Minibinder design against a Saccharibacteria transcriptional repressor

A tyrosine on one of the target's helices anchors the description of this site, with arginines nearby and a tryptophan on an outlying loop. The target is a transcriptional repressor from unclassified Candidatus Saccharibacteria, possibly a single domain of it. All structures and binding outcomes here were estimated by computation, and none was measured.

Target sequence: MHYKTLKALLKKEGASLTSPRKIVFDLLLNQKPQSMQVLIERAKTKIDRASVYRTMELFERLGIVNRLNIGWKYKFELSDVFQAHHHHFHCANCGTTFNLKPNSMLETMIDSVAAKSGFSPRGHQLEVYGLCADCHRRTIK

Starting binder, 89 residues: GPFERRLRFYLAMRDLVRRDRGLSRDQQQDIMFNLMFRLFFSMMDEIHREARREGRREPSRRVRRMDEEAMRVFEEMERAFRRDFLARR

Structure prediction before any mutation:
Amino acid sequence: MHYKTLKALLKKEGASLTSPRKIVFDLLLNQKPQSMQVLIERAKTKIDRASVYRTMELFERLGIVNRLNIGWKYKFELSDVFQAHHHHFHCANCGTTFNLKPNSMLETMIDSVAAKSGFSPRGHQLEVYGLCADCHRRTIK
Amino acid sequence: GPFERRLRFYLAMRDLVRRDRGLSRDQQQDIMFNLMFRLFFSMMDEIHREARREGRREPSRRVRRMDEEAMRVFEEMERAFRRDFLARR
């Protein structure tokens, strides 16, 4: 289960699953990548801003969350420990982020290229930048 | 304190970003939010390195005071960010 895995990761680094940590983890579960501002807003009635920041720093340091760099923005999602590995589309106009559907041929190609170079990959992220359908429609005359 | 320079850097960048006529309000917010977040992580990283250097099982009083200072600096940056980029009338 997610909480057993979460507790195990925290315990390995001498940390426990406190109420603020559980709250932040639950806000990340089954969610598209979220900005820190969104996480703070969603948590505001339960925990303070500083607790959200401290928890996210801890989670990133422990590999529980991934930070995505999207232009001038950071967004966060749970790492592959807690969800299926996936990649993202980012709309350069409205900032909406979409998950790419899993693609085994792409993953095999990445592994093949790495192997041919003598590289042993420990992970990767593919981020595609462009325009979503709505924003693309607004640019067509 | 040990992190006062980070606060000064944040405020200097705020002044520059607010005066940049080439940036939209949303871009200004994004830039300054990311800066505040980077500075916070930078302070946390410095604290963690210092704690690791000391090799103790529990944080020393010095490391705990560094953490208190980092939170004070972060709270000052966060208040300024909200005042300067999120407040509306």

At the start, that tyrosine, target Y53, was met by F37 and F40 from the binder's second helix and F74 from its third. Each variant was built on the current lead, initially the starting binder, and compared with it.

Variant 1. The D67Y swap was predicted to weaken affinity for the target. Binder D67, on the third helix, had formed a salt bridge with target R54, and the variant could not be placed reliably. Tyrosine has no negative charge to offer arginine, which may explain the loss.

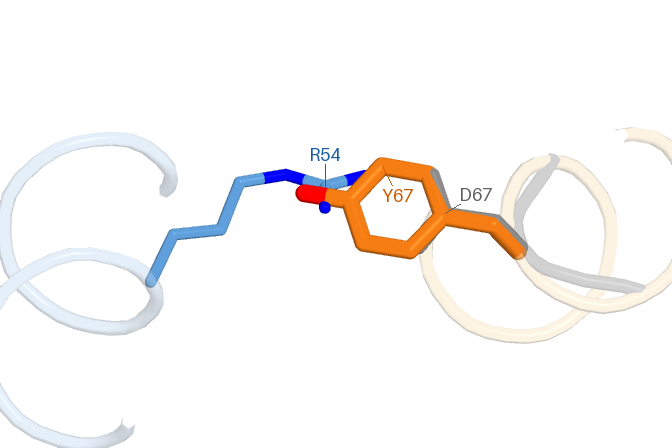
D67Y laid onto the earlier design's pose by target R54, with the old side chain gray, the new one orange and target residues blue. Only one of the repeated predictions is pictured each time, with dashes for its possible hydrogen bonds; the text counts only contacts that most of the models share.

Variant 2. Against the target, the F33M and D67M variant was predicted to perform worse than the current lead. Binder F33, on the second helix, had rested against target M36 and Q37, while methionine at 67 gave up the charge facing target R54. The binding geometry was uncertain, and either swap could have been responsible.

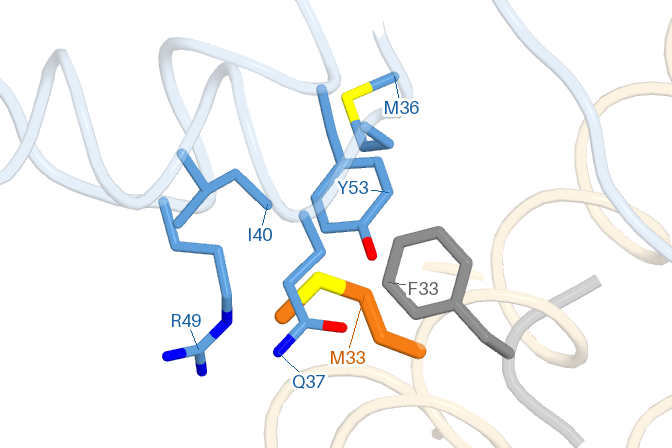
F33M with target M36, Q37, I40, R49 and Y53.

Variant 3. The D30Q variant's modelled grip on the target was looser than before. Binder D30, on the second helix, had made a salt bridge with target K73. Glutamine is both neutral and longer, and without a dependable model of the complex it was unclear which difference mattered.

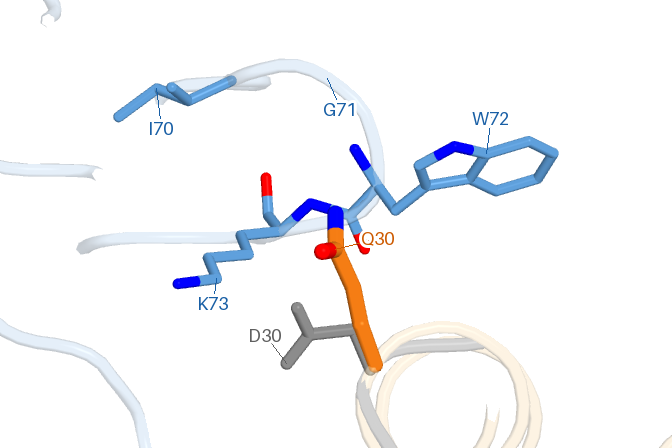
D30Q laid onto the earlier design's pose near target W72 and K73.

Variant 4. The short version for N34Q was that worse binding was predicted. Binder N34 had hydrogen-bonded to the backbone of target W72. No trustworthy placement emerged, but glutamine's extra carbon may have carried the same amide beyond a good position against the target's main chain.

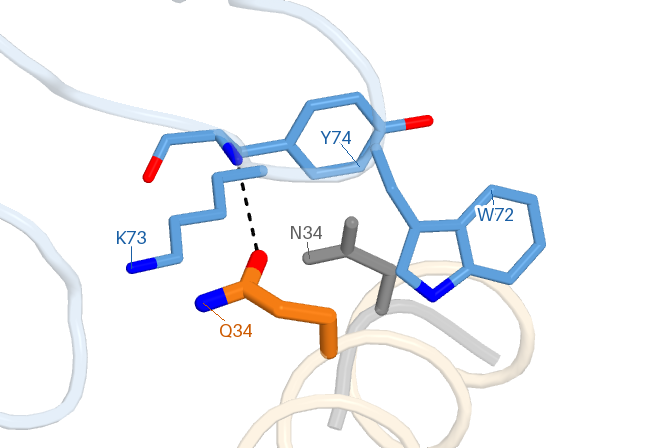
N34Q beside target W72, K73 and Y74.

Variant 5. Together, F33E and F74L were predicted to improve affinity greatly, and this variant became the current lead. Binder E33 stayed against target Q37 and hydrogen-bonded to its backbone, while binder L74 kept contact with target Y53 but left A50. Binder E78 gained hydrogen bonds to target Q37 and Y53, and binder N34 gained one to the backbone of target Y74. Shedding two rings may have let polar groups settle closer, though neither swap was tested alone.

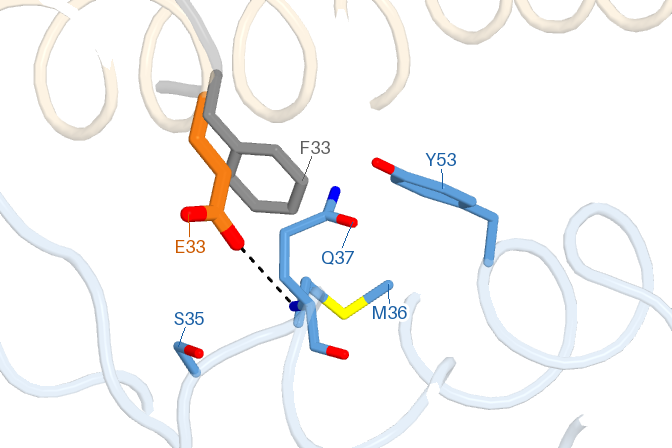
F33E with target S35, M36, Q37 and Y53.

Variant 6. The F37M, F41H and D67W variant was predicted to perform far worse than the current lead. Binder F37 had nestled among target M36, Y53, R67, Y74 and F76, and methionine no longer reached R67 or F76. Binder H41 left target E57 and E60 to hydrogen-bond with R67, and binder W67 touched target R54 without a salt bridge. The less filled pocket and the missing charge were both plausible causes.

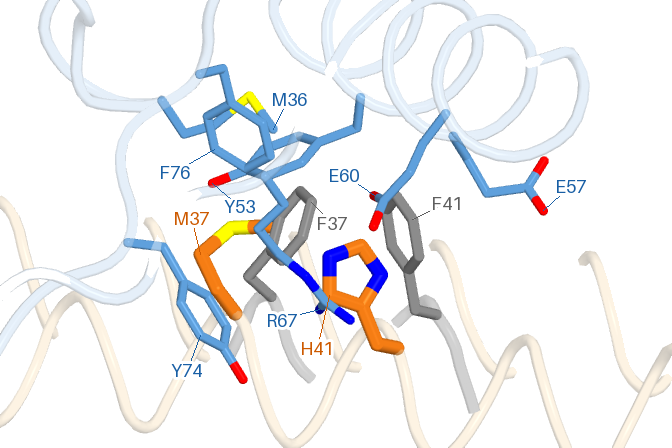
F37M and F41H among target M36, Y53, E57, E60, R67, Y74 and F76.

Variant 7. With R38A, F41Y and D67E, the predicted grip was looser than before. Alanine at binder 38 lost arginine's hydrogen bond to target Y74, while binder Y41 gained one to target E60. Binder E67 kept its charge yet held no lasting contact with target R54, suggesting that this salt bridge depended on side-chain length too.

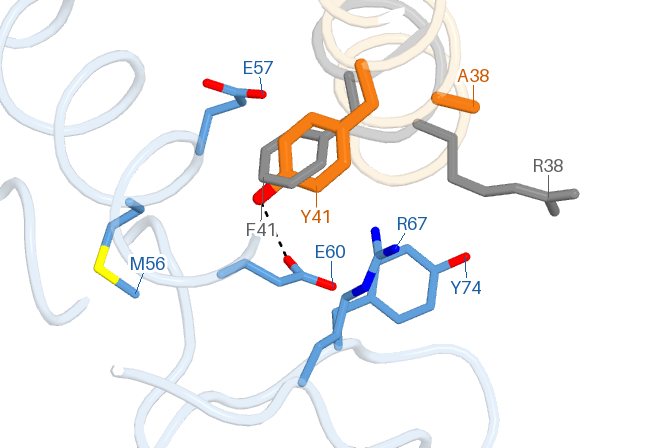
F41Y and R38A near target M56, E57, E60, R67 and Y74.

Variant 8. For E33W, L74I and L86N, the forecast was much worse binding. Binder W33 still lay against target Q37 but lost the hydrogen bond to its backbone. Binder I74 met target Y53 as leucine had, and position 86 went from grazing target Q37 to no stable contact. Returning a large ring to 33 was a plausible cause, though it was not isolated.

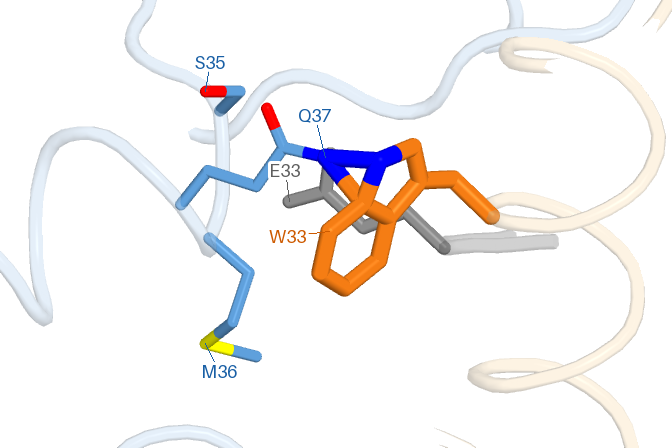
E33W next to target S35, M36 and Q37.

Variant 9. The D67E and R82I pair was predicted to weaken affinity. Isoleucine at binder 82 kept contact with target R49 and removed a positive charge close to it, which should have eased repulsion. However, binder E67 again failed to hold target R54, and binder E78 lost its hydrogen bonds to target Q37 and Y53. Those losses may have outweighed any relief.

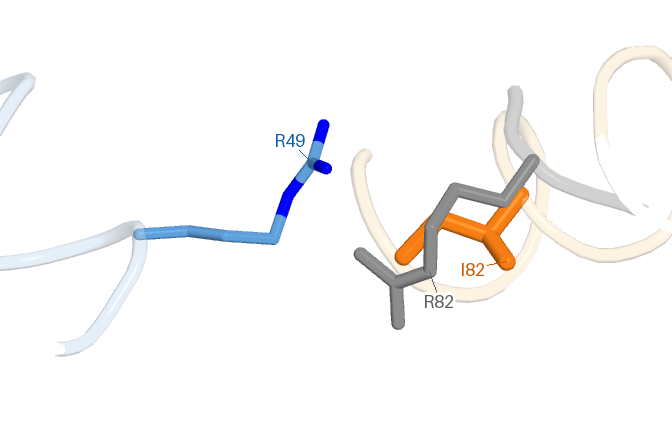
R82I beside target R49.

Variant 10. The R38F, M44R and R82K variant was expected to perform far worse than the current lead. Binder R44 added a salt bridge to target E57, but binder F38 only brushed target Y74, where arginine had hydrogen-bonded. Binder K82 left a positive charge near target R49, and binder E33 lost its bond to the backbone of target Q37. The new charge pair apparently could not compensate.

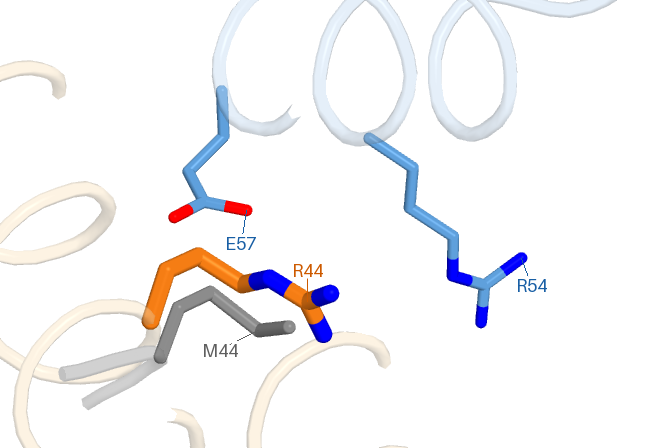
M44R with target R54 and E57.

Variant 11. The D30E and E33D variant's computed grip was looser than before. Binder E30 preserved the salt bridge to target K73. Binder D33 kept the backbone bond to target Q37 and gained a hydrogen bond to target Y53, while binder E78 lost its bonds to both. The contacts gave no clear explanation, although exchanging the acids' lengths may have shifted the fit.

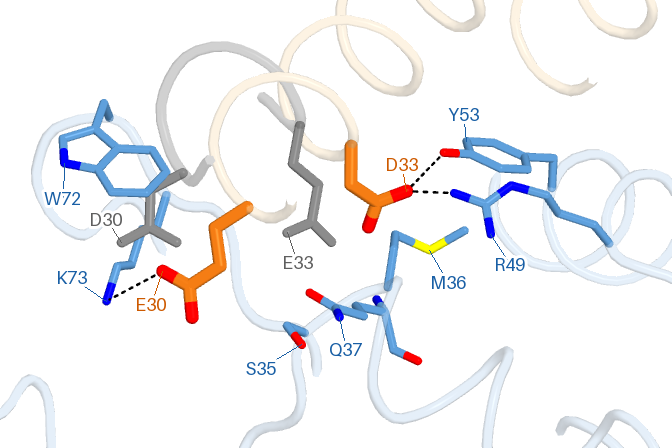
E33D and D30E with target Q37, R49, Y53, W72 and K73.

Variant 12. For E78D and F81Y, the prediction was essentially no change, so the current lead stayed. Binder D78 kept the salt bridge to target R49 without glutamate's hydrogen bonds to Q37 and Y53, and binder Y81 drew back from target Q37. This suggested that the charge at 78 mattered more than those hydrogen bonds.

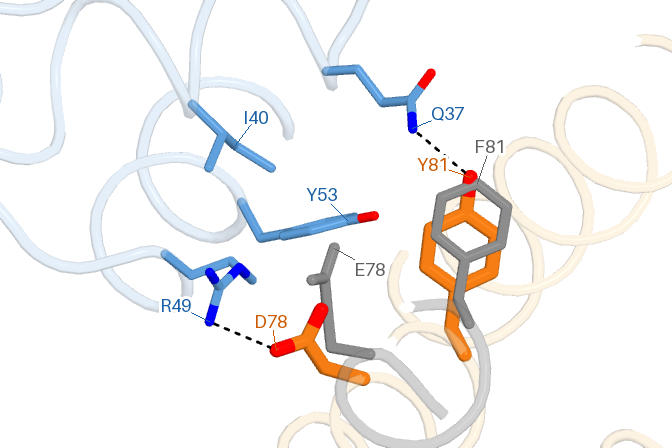
E78D and F81Y near target Q37, I40, R49 and Y53.

Variant 13. F41Y by itself left predicted affinity about as it was and was not kept. Binder Y41 lay along target E57 and E60 as phenylalanine had, adding hydrogen bonds to E60 and the backbone of M56 and E57. These may only have repaid the cost of taking a hydroxyl out of water. The result pointed to R38A or D67E as the trouble in variant 7.

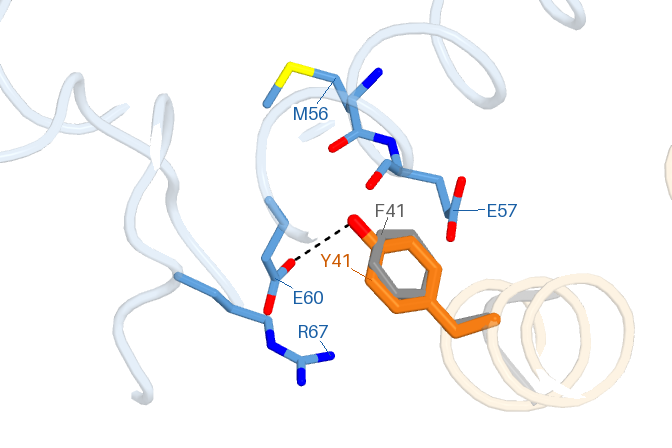
F41Y with target M56, E57, E60 and R67.

Variant 14. The R5E, D30N and H48R variant was predicted to perform better than the current lead and replaced it. Binder R48 made a salt bridge with target E57, where histidine had hydrogen-bonded, despite lying near positive target R61. Binder N30 stayed against target W72 and K73 without a salt bridge, and position 5, on the first helix, had no steady contact before or after. The new charge pair may have helped, but the credit could not be divided.

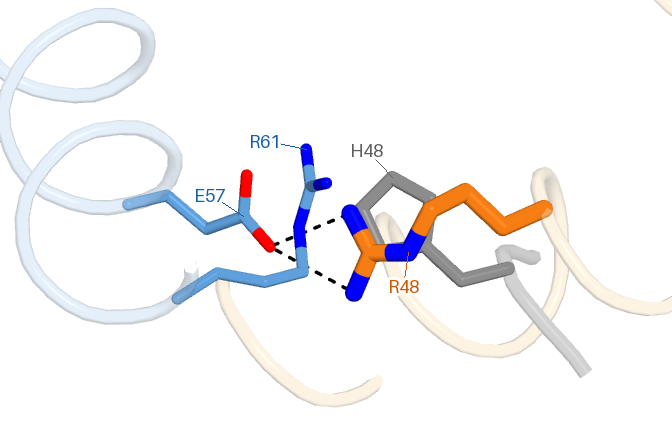
H48R with target E57 and R61.

Variant 15. With F37R, M71K and E78M, the expected grip was far looser than before, and the complex could not be modelled with confidence. Binder R37 put a charge where phenylalanine had filled a largely hydrophobic pocket. Binder K71 brought a like charge to a position facing target R54, and binder M78 gave up the acid paired with target R49. Any of these could have hurt.

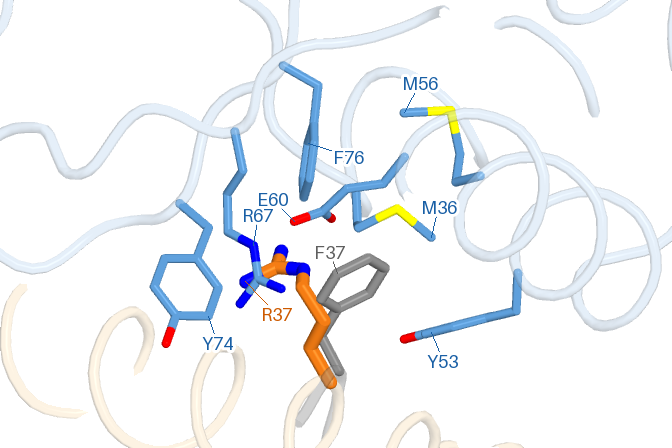
F37R laid onto the earlier design's pose among target M36, Y53, R67, Y74 and F76.

Variant 16. In short, E33N and F40W were predicted to make binding much worse. Binder E33 had bonded to the backbone of target Q37 and by now also paired with target K73, while binder F40 had lain across target Y53, R54 and E57. No reliable arrangement was found, so lost charge and added bulk both remained possible explanations.

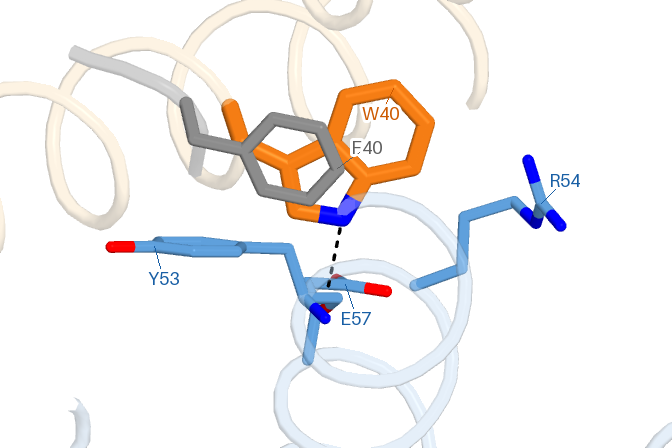
F40W with target Y53, R54 and E57.

Variant 17. F37W alone was predicted to weaken affinity sharply. Binder W37 retained most of the pocket contacts, exchanging target R67 for M56 and E57, while binder L74 lost touch with target A50. The contacts did little to explain so large a drop, but the bigger ring may have wedged the surfaces apart.

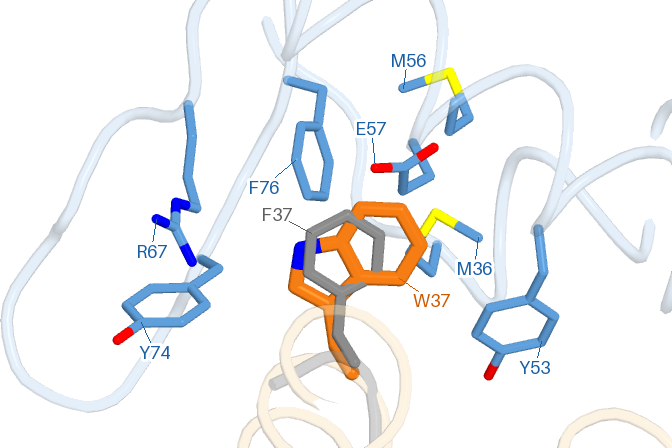
F37W among target M36, Y53, M56, E57, R67, Y74 and F76.

Variant 18. The F41V variant was predicted to outperform the current lead and took its place. Binder V41 touched only target E57, giving up E60. Further along the helix, binder Q27 reached target W72 and binder Q29 hydrogen-bonded to target Q37, while binder E33 and N34 lost their bonds to the backbone of target Q37 and W72, respectively. The smaller side chain seemed to let the helix reseat.

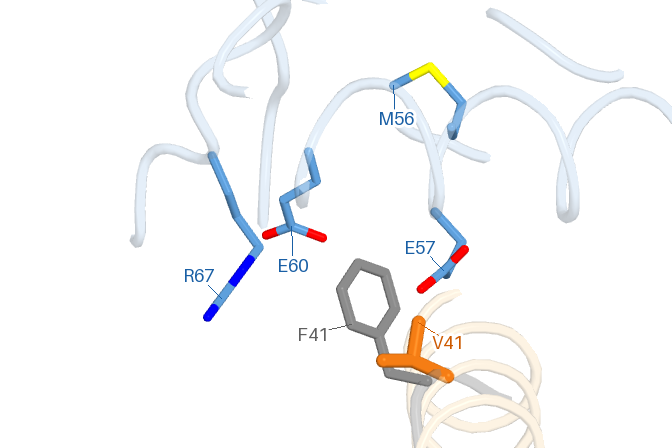
F41V near target M56, E57, E60 and R67.

Variant 19. The I31V variant's predicted grip was no tighter or looser than before, and the swap was not kept. Either side chain at binder 31 only skimmed target W72, so removing a carbon probably mattered little. Binder N30 gained a hydrogen bond to target Q37 without evident benefit.

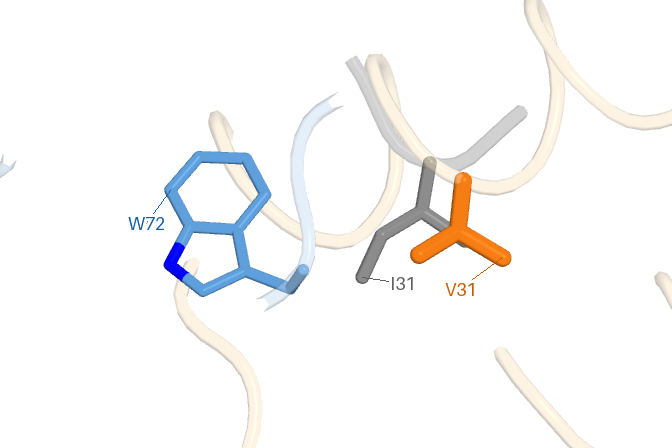
I31V beside target W72.

The best design overall was variant 18, carrying R5E, D30N, F33E, F41V, H48R and F74L. Its interface was modelled with confidence, and it was predicted to bind far better than the starting binder.

Final sequence: GPFEERLRFYLAMRDLVRRDRGLSRDQQQNIMENLMFRLFVSMMDEIRREARREGRREPSRRVRRMDEEAMRVLEEMERAFRRDFLARR

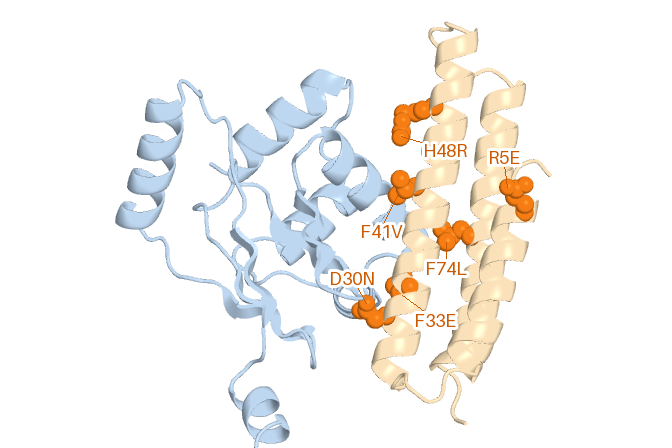
The whole final complex, with the target pale blue, the binder pale orange and side chains that differ from the start as orange spheres.

For this target, the predictions favored a closely fitted hydrophobic center around target Y53, supplied by binder F37, F40 and L74. Phenylalanine suited the pocket at 37, where tryptophan was too costly even alone. At binder 41, facing target E57, small valine did better than either phenylalanine or tyrosine.

Around that center, the predictions favored complementary charges: binder D67 for target R54, an acid at binder 78 for target R49, and binder R48 for target E57. Binder E33 ended up paired with target R49 and hydrogen-bonded to Y53, and binder R38 paired with target E60. Short polar side chains at binder 30 and 34 suited the region of target W72 to Y74. Several of these preferences rested on combined swaps and were therefore less certain.

The predictions argued against replacing binder D67, even with glutamate, lengthening 30 or 34, and putting large rings or new positive charges in the center. Extra hydrogen bonds or salt bridges did not by themselves ensure better predicted binding.